Mutating a helical minibinder against a bacteriocin immunity protein

The target was a bacteriocin immunity protein from Lactobacillales, one of a class that protects bacteria from their own antimicrobial peptides.

Target sequence: MDKEIKNNAQRYVGDLIKLLESRTEQPSKLLDITDVLSQVSLKLDSESNPEVLVNKLVNYIRSVAIAGRINFSKEEEALVIELGTIGQKAGINGQYMADFSDKSQFYGIFDKNKIPRR

Starting binder, 77 residues in three helices: NKEKEKEKKREILENLRKNIYKIFEKKKKEGKYLSFDDVLLVLYYIYEPFLNLGEKDIAEKFYEVIQKLKEIEKELQ

Here is the predicted structure of the unmutated complex.
């Protein structure tokens, strides 16, 4: 069960990164999104609760895209929706950040000096 | 079975409530009104449950509402 969830999340994250990075325009908010997608991709395999990580990811993507007035294509939106379906399984057991758009929630305390500035 | 399906629906609605509650609690803590960005985020949280429940037609209508609001806001810039 967790293996299938991690594999699907990895595929959706990877496909979304490819689509977003292929865009001609790369505004700072879009770069923030692809940075966090890449970080989540690194963490998924070792994550004990992948649904919570993916839930945080989707909340981040939505919040940052809204702030940056980024409109997703049909393909990009479908991938965000699939990730959202995985993240909804976090349920009551999930932890939520007070600031959904806080990039640092995806980097450990010892990794904070590695958060890409955009 | 029907009992498993009902439990899935309860979890979906509870997640909706929790996500929206967190937005309100953040604003209350900061002493702020909801922003337009907060409204859009709430609408995305309403939209997602319809997709999870297989309500494709109503979900698409909600998506259109979100996009229209973004268009209206852009026109006012």
């Amino acid at each position: 069960m967790d293996k299938e969830i991690k594999n699907n999340a990895q595929r959706y994250v990877g496909d979304l990164i490819k689509l977003l990075e292929s865009r001609t325009e790369q505004p700072s908010k879009l770069l923030d999104i692809t940075d966090v997608l890449s970080q989540v991709s690194l963490k998924l395999d070792s994550e004990s609760n992948p649904e919570v990580l993916v839930n945080k990811l989707v909340n981040y993507i939505r919040s940052v895209a809204i702030a940056g007035r980024i409109n997703f294509s049909k393909e990009e939106e479908a991938l965000v929706i699939e990730l959202g379906t995985i993240g909804q399984k976090a349920g009551i057991n999930g932890q939520y950040m007070a600031d959904f758009s806080d990039k640092s929630q995806f980097y450990g305390i010892f990794d904070k000096n590695k958060i890409p500035r955009r | 079975n029907k009992e498993k399906e009902k439990e899935k629906k309860r979890e979906i609605l509870e997640n909706l409530r929790k996500n929206i509650y967190k937005i309100f609690e953040k604003k209350k803590k900061e002493g702020k009104y909801l922003s337009f960005d907060d409204v859009l985020l709430v609408l995305y949280y309403i939209y997602e449950p319809f997709l999870n429940l297989g309500e494709k037609d109503i979900a698409e209508k909600f998506y259109e509402v979100i996009q229209k609001l973004k268009e209206i806001e852009k026109e006012l810039q």

The site on the target combined a helical face with a neighboring loop. On the face, hydrophobic Ile66 and Ile81 lay among polar and charged residues such as Asn59, Arg62, Glu77 and Thr85, with Arg69 and Asn71 in a short link between helices. The loop ran from Gly91 to Phe100. The binder laid its second helix across the face, its first along the loop, and its third beside target Arg69, Asn71 and Glu77.

All structures and outcomes here came from predicting and scoring the interface, and none was confirmed by experiment.

1. The first round made Y63K in the binder's third helix, and the mutant scored below the starting design. Tyr63 had rested against target Glu77. A lysine could in principle pair with that acid, but the complex could not be modelled reliably, so no new contacts could be read.

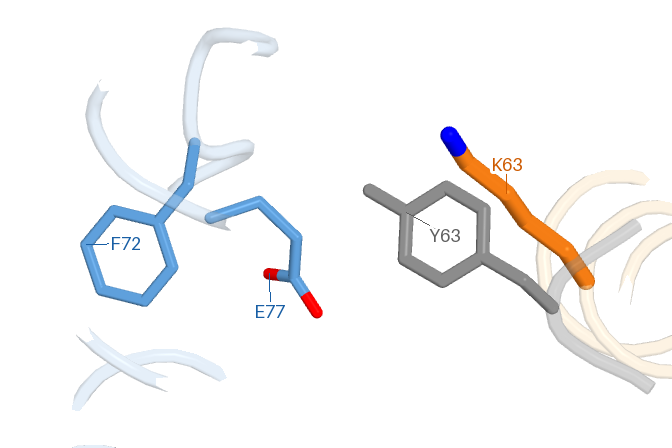
Y63K near target Phe72 and Glu77, with the old side chain in gray, the new one in orange and target residues in blue. Throughout, dashed lines are the polar contacts of just the one model drawn; the discussion ignores those that don't recur across predictions.

2. N15L in the first helix and Y44W in the second together reduced predicted binding. Binder Asn15 had hydrogen-bonded to the backbone of target Gln88, and binder Tyr44 had lain against target Arg62 and Ile66. The double mutant had no dependable placement on the target, and neither mutation could be blamed separately.

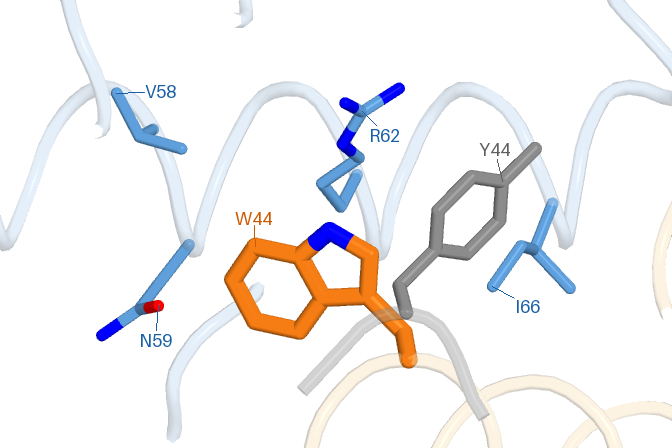
Y44W beside target Val58, Asn59, Arg62 and Ile66.

3. With Y45M, in the second helix, the binder was predicted to bind better, and this became the best design so far. Tyr45 had touched target Phe100 and hydrogen-bonded to target Asn59. Methionine kept only the Phe100 contact, and binder Glu14 left target Ile92. Lost contacts did not explain a gain, though a flexible, nonpolar side chain may have fitted more easily beside the aromatic ring.

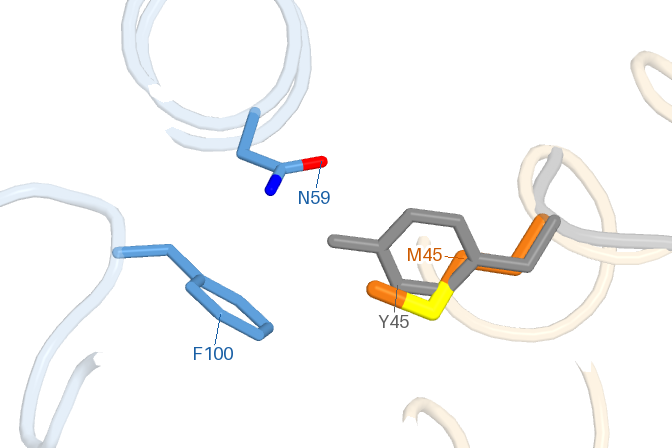
Y45M with target Asn59 and Phe100.

4. E48Q, a turn further along that helix, was computed to be favorable and was carried forward. Glu48 had formed a salt bridge with target Arg62 and touched Ile81. Gln48 instead sat against target Gly84 and hydrogen-bonded to Thr85 and the backbone of Ile81. Unlike a carboxylate, an amide can donate a hydrogen bond to a backbone carbonyl, which probably suited the main chain left accessible around the glycine.

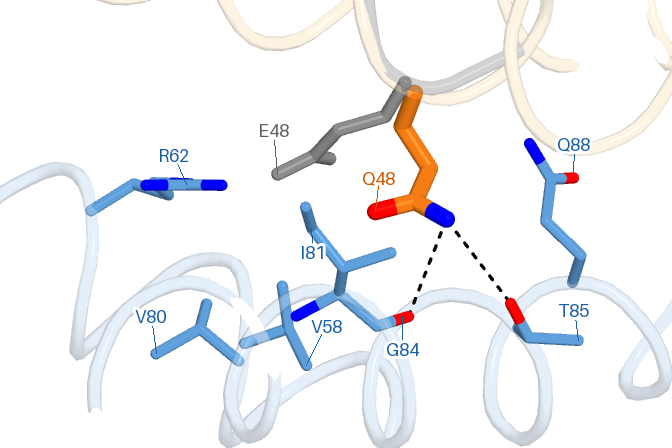
E48Q among target Arg62, Ile81, Gly84 and Thr85.

5. Y63K came up again, now on the design carrying Y45M and E48Q, and was inferior by the score. This time the complex could be modelled, and Lys63 only grazed target Glu77. The tyrosine ring's packing apparently offered more than an opposite charge on a flexible chain.

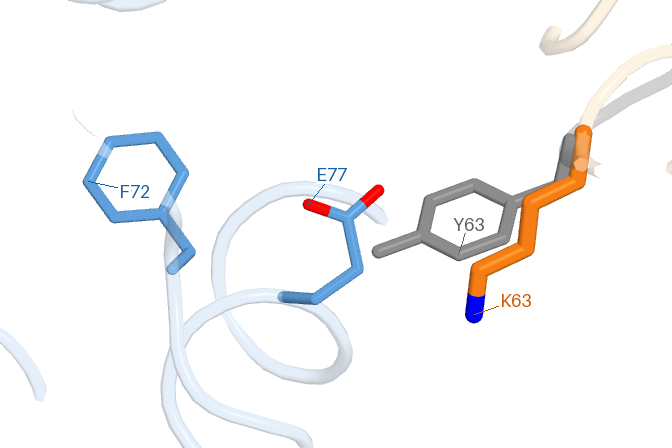
Y63K alongside target Phe72 and Glu77.

6. L41F, in the second helix, left predicted binding essentially unchanged and was not kept. Leu41 had contacted target Ile66 and Phe100, and the larger ring also reached Asn59, Arg62 and Ser63. Among other shifts, however, binder Met45 lost its contact with target Phe100, so the new packing may simply have replaced the old.

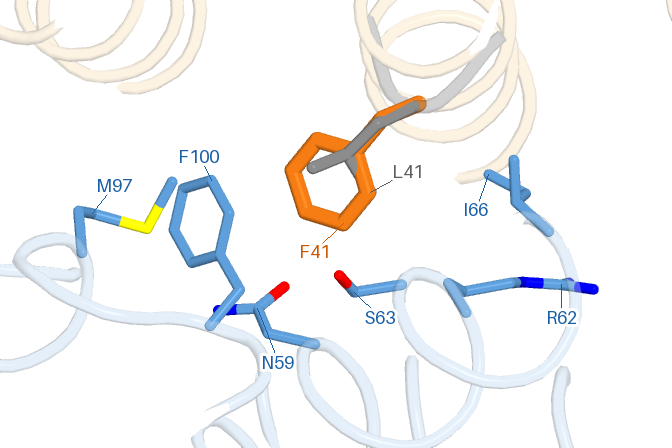
L41F surrounded by target Asn59, Arg62, Ser63, Ile66 and Phe100.

7. Q48I scored far below the best design so far. Isoleucine lay against target Ile81 but gave up the glutamine's contact with Gly84 and its hydrogen bonds to Thr85 and the Ile81 backbone. Hydrophobic contact appeared to be a poor substitute for polar bonding at this spot.

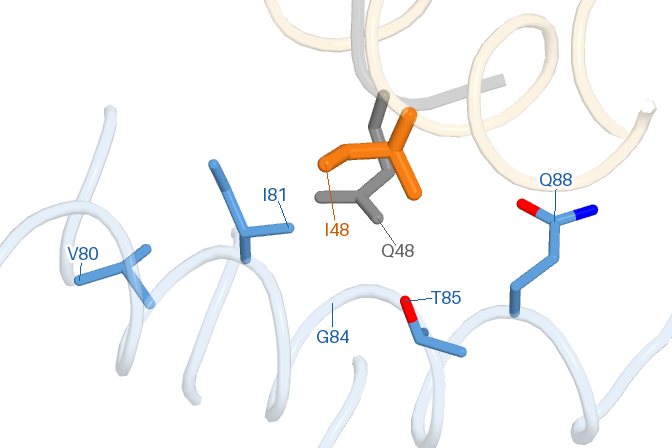
Q48I facing target Ile81, Gly84 and Thr85.

8. The third-helix mutation K70Y was computed to be unfavorable. Lys70 had hydrogen-bonded to target Asn71, whereas the tyrosine leaned on target Arg69. Binder Gln48 also lost its bond to target Thr85, and binder Tyr63 its contact with target Glu77. Hydrogen bonds gained elsewhere evidently did not compensate.

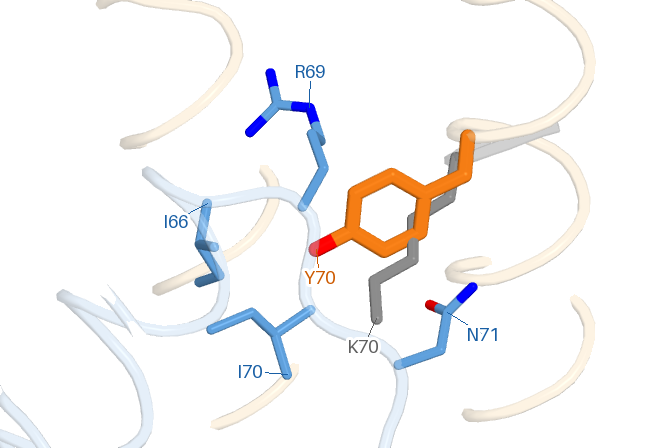
K70Y near target Ile66, Arg69 and Asn71.

9. Predicted binding was sharply reduced by Y44D, in the second helix. Tyr44 had covered target Arg62 and Ile66, and with aspartate no trustworthy arrangement of the complex emerged. An acid near an arginine might look attractive, but this short, charged side chain probably could not replace the ring's broad packing surface.

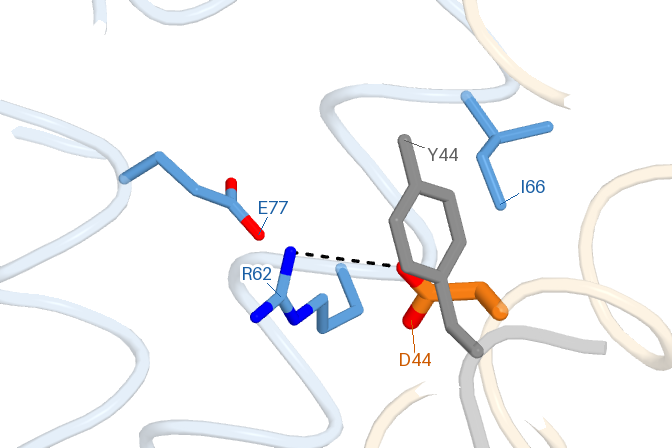
Y44D with target Arg62, Ile66 and Glu77.

10. L51W, later in the second helix, scored level with the best design so far, and leucine stayed. Both side chains contacted target Ile81, so the extra bulk found no new partner. Elsewhere, gains and losses seemed to cancel: binder Tyr47, for example, gained a hydrogen bond to target Glu77, while binder Gln48 lost its bond to target Thr85.

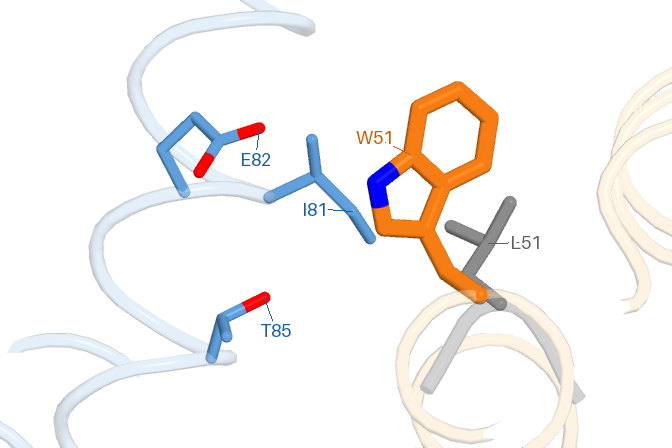
L51W beside target Ile81, Glu82 and Thr85.

11. The Q48T mutant was predicted to bind far worse. Threonine only brushed target Gly84 and Gln88 and made none of the glutamine's hydrogen bonds. Together with Q48I, this suggested that polarity alone was insufficient and that the position needed a donor with enough reach. Both replacements were also beta-branched, a shape that helices tend to disfavor.

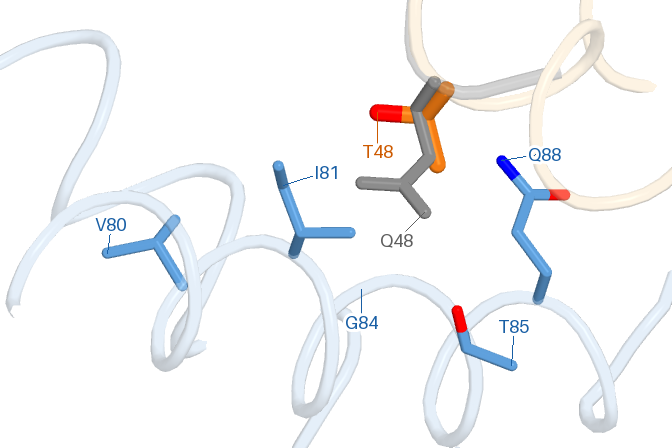
Q48T near target Ile81, Gly84, Thr85 and Gln88.

12. N19M and K22I, paired in the first helix, made no clear difference to the score and were dropped. Binder Asn19 had hardly reached target Phe100, while methionine settled against both Phe100 and Gln95. Binder Ile22 touched target Tyr96, as the lysine had. The added hydrophobic surface along the loop thus brought no net computed benefit.

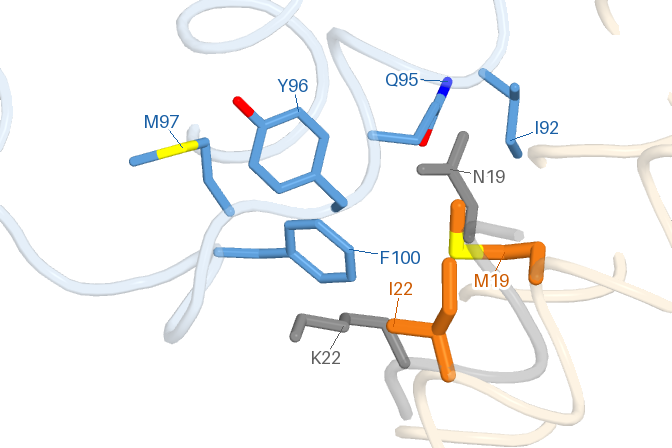
N19M and K22I along target Gln95, Tyr96 and Phe100.

13. K22S and K26F, also in the first helix, improved predicted binding, and both entered the best design so far. Ser22 kept the lysine's contact with target Tyr96, added Phe100 and hydrogen-bonded to the backbone of Met97. Phe26 lay over target Ala98 and Asp99, where Lys26 had touched only Asp99. Binder Asn15 and Asn19 gained hydrogen bonds to target Asn55 and Asn59, respectively, and binder Leu41 reached target Arg62. The helix may have seated closer to the target, but the credit could not be divided between the mutations.

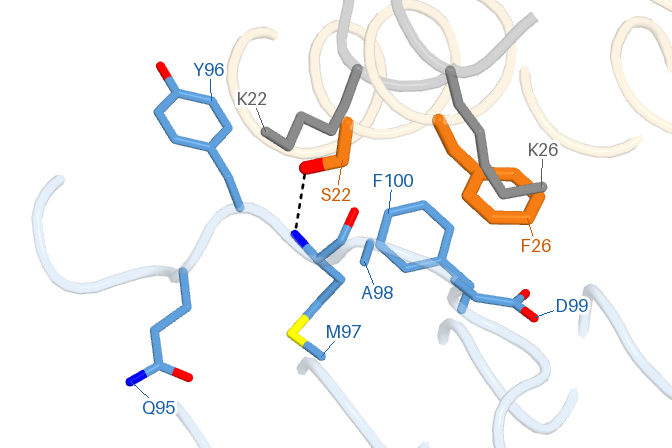
K22S and K26F with target Tyr96, Met97, Ala98, Asp99 and Phe100.

14. Combining I23F in the first helix with D37L in the second was computed to be strongly unfavorable. Binder position 23 still touched target Phe100 and position 37 still touched target Ile66, but the aspartate's salt bridge to target Arg69 was gone. So were the newly gained hydrogen bonds of binder Asn15 and Asn19. The missing charge pair, crowding by the new ring, or both could have been responsible.

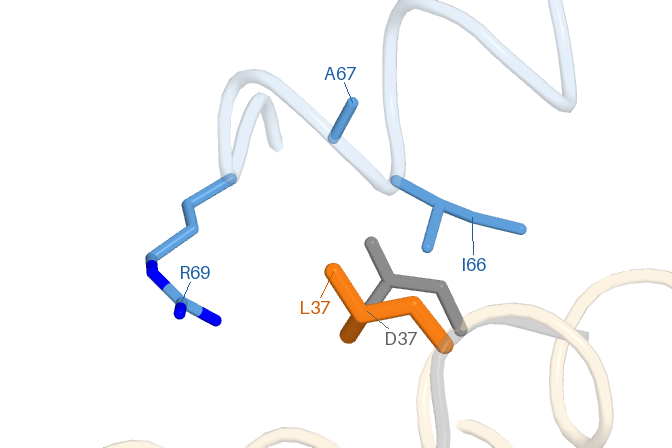
D37L beside target Ile66, Ala67 and Arg69.

15. S22F scored below the best design so far. Phenylalanine contacted target Gln95 and Tyr96 but lost the serine's hold on Phe100 and the Met97 backbone. The contacts that binder Asn15, Asn19 and Leu41 had gained in round 13 also vanished, consistent with a small residue here letting the helix approach closely.

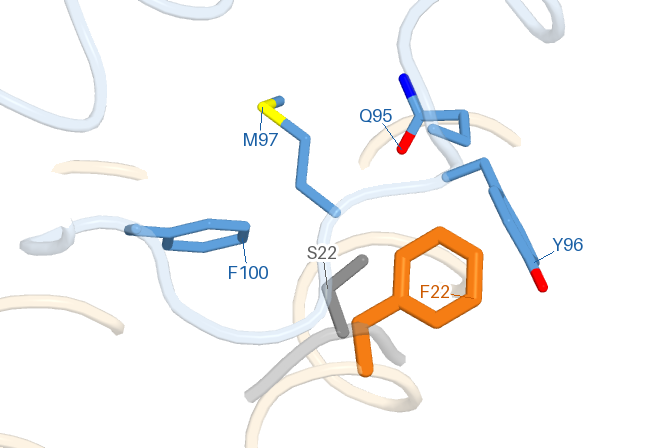
S22F among target Gln95, Tyr96, Met97 and Phe100.

16. The third-helix pair K70M and E71D was far inferior by the score. Met70 traded the lysine's hydrogen bond to target Asn71 for packing against target Arg69. Binder Glu71 had made no lasting contact, while the aspartate replacing it bonded to target Asn71. Despite other new bonds, binder Asn15 and Asn19 lost their links to target Asn55 and Asn59, hinting that the binder had shifted at the first helix's expense.

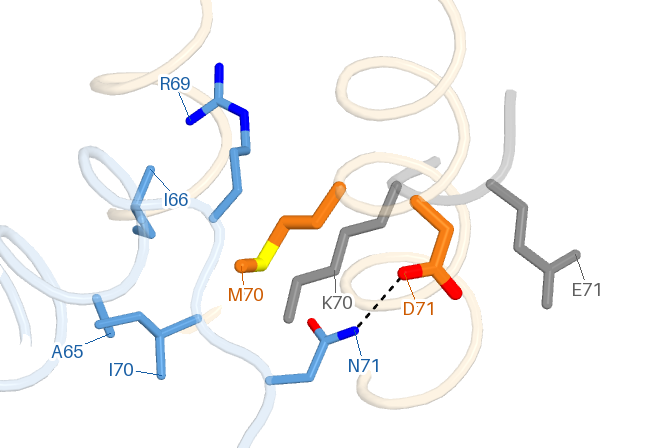
K70M and E71D near target Ile66, Arg69 and Asn71.

17. K70M alone reduced predicted binding, though less than the pair had. Methionine again lay against target Arg69 without bonding to Asn71, and the same first-helix hydrogen bonds disappeared. K70M was therefore unfavorable in itself, and E71D had probably deepened the loss. As with K70Y, packing seemed unable to replace the lysine's polar contact.

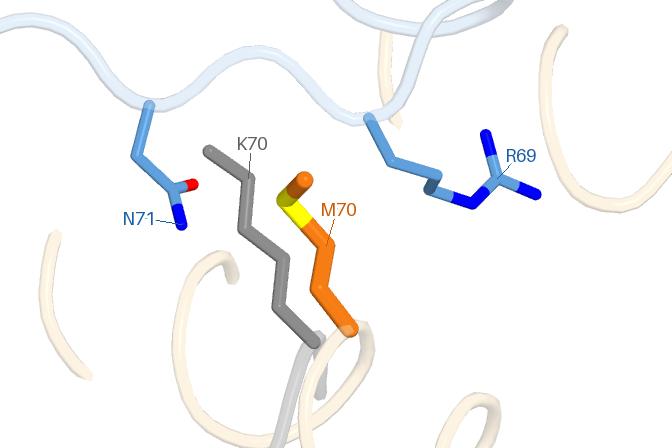
K70M with target Arg69 and Asn71.

18. N19Q, in the first helix, was computed to be about neutral and was not adopted. Asn19 had hydrogen-bonded to target Asn55 and Asn59, and the longer amide kept only the Asn59 bond. Binder Asn15 also let go of target Asn55, which suggested that bonds to that residue contributed little on their own.

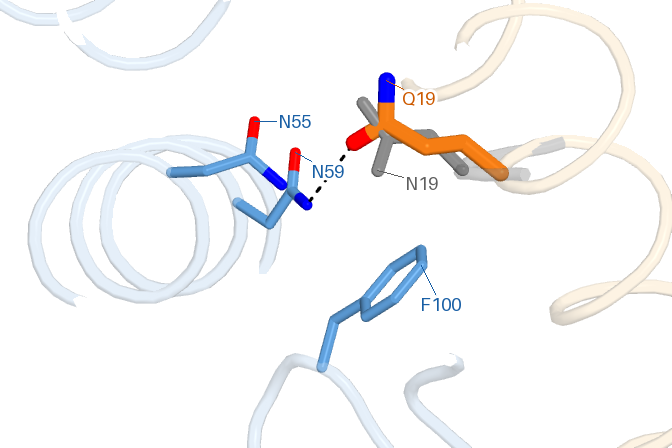
N19Q facing target Asn55, Asn59 and Phe100.

19. Predicted binding was about the same after K18N, so the first helix kept this lysine. Lys18 had hydrogen-bonded to the backbone of target Ile92 and stretched along Ile92, Gly94 and Tyr96, whereas asparagine merely skimmed the loop. The contacts did not explain why that loss cost so little.

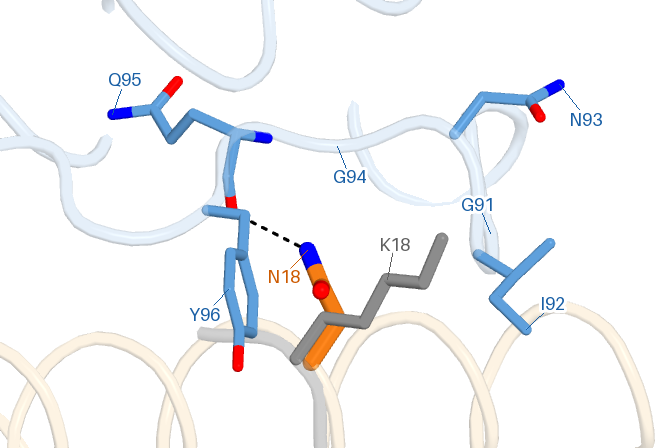
K18N beside target Gly91, Ile92, Gly94 and Tyr96.

The best design overall came from round 13. It carried K22S, K26F, Y45M and E48Q, had a confidently modelled interface and was predicted to bind far better than the starting design.

Final sequence: NKEKEKEKKREILENLRKNIYSIFEFKKKEGKYLSFDDVLLVLYMIYQPFLNLGEKDIAEKFYEVIQKLKEIEKELQ

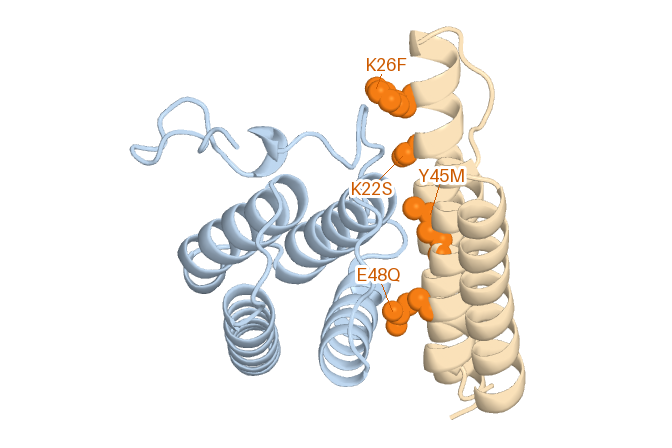
The final complex, with the target in pale blue, the binder in pale orange and the side chains changed by K22S, K26F, Y45M and E48Q as orange spheres.

Across the target's helical face, the predictions favored a mix of packing and well-placed polar groups. The clearest preference was for glutamine at binder position 48, able to reach target Thr85 and the Ile81 backbone. Glutamate was inferior there, and isoleucine and threonine greatly so. Methionine was preferred to tyrosine at binder position 45, beside target Phe100. The predictions also favored keeping binder Tyr44 over target Arg62 and Ile66, binder Tyr63 against target Glu77, and binder Lys70 bonded to target Asn71.

Along the target's loop, they favored a small hydrogen-bonding serine at binder position 22, together with phenylalanine at 26. Keeping binder Ile23 and the salt-bridging Asp37 also looked prudent, though these were only changed together. Binder positions 18, 19, 41 and 51 tolerated the replacements tried, without computed gain. The changes to avoid, by these predictions, were a bulky ring at 22, a short or nonpolar side chain at 48, a hydrophobic replacement at 70, and trading the tyrosine at 44 or 63 for a charge merely because the target offered an opposite one nearby.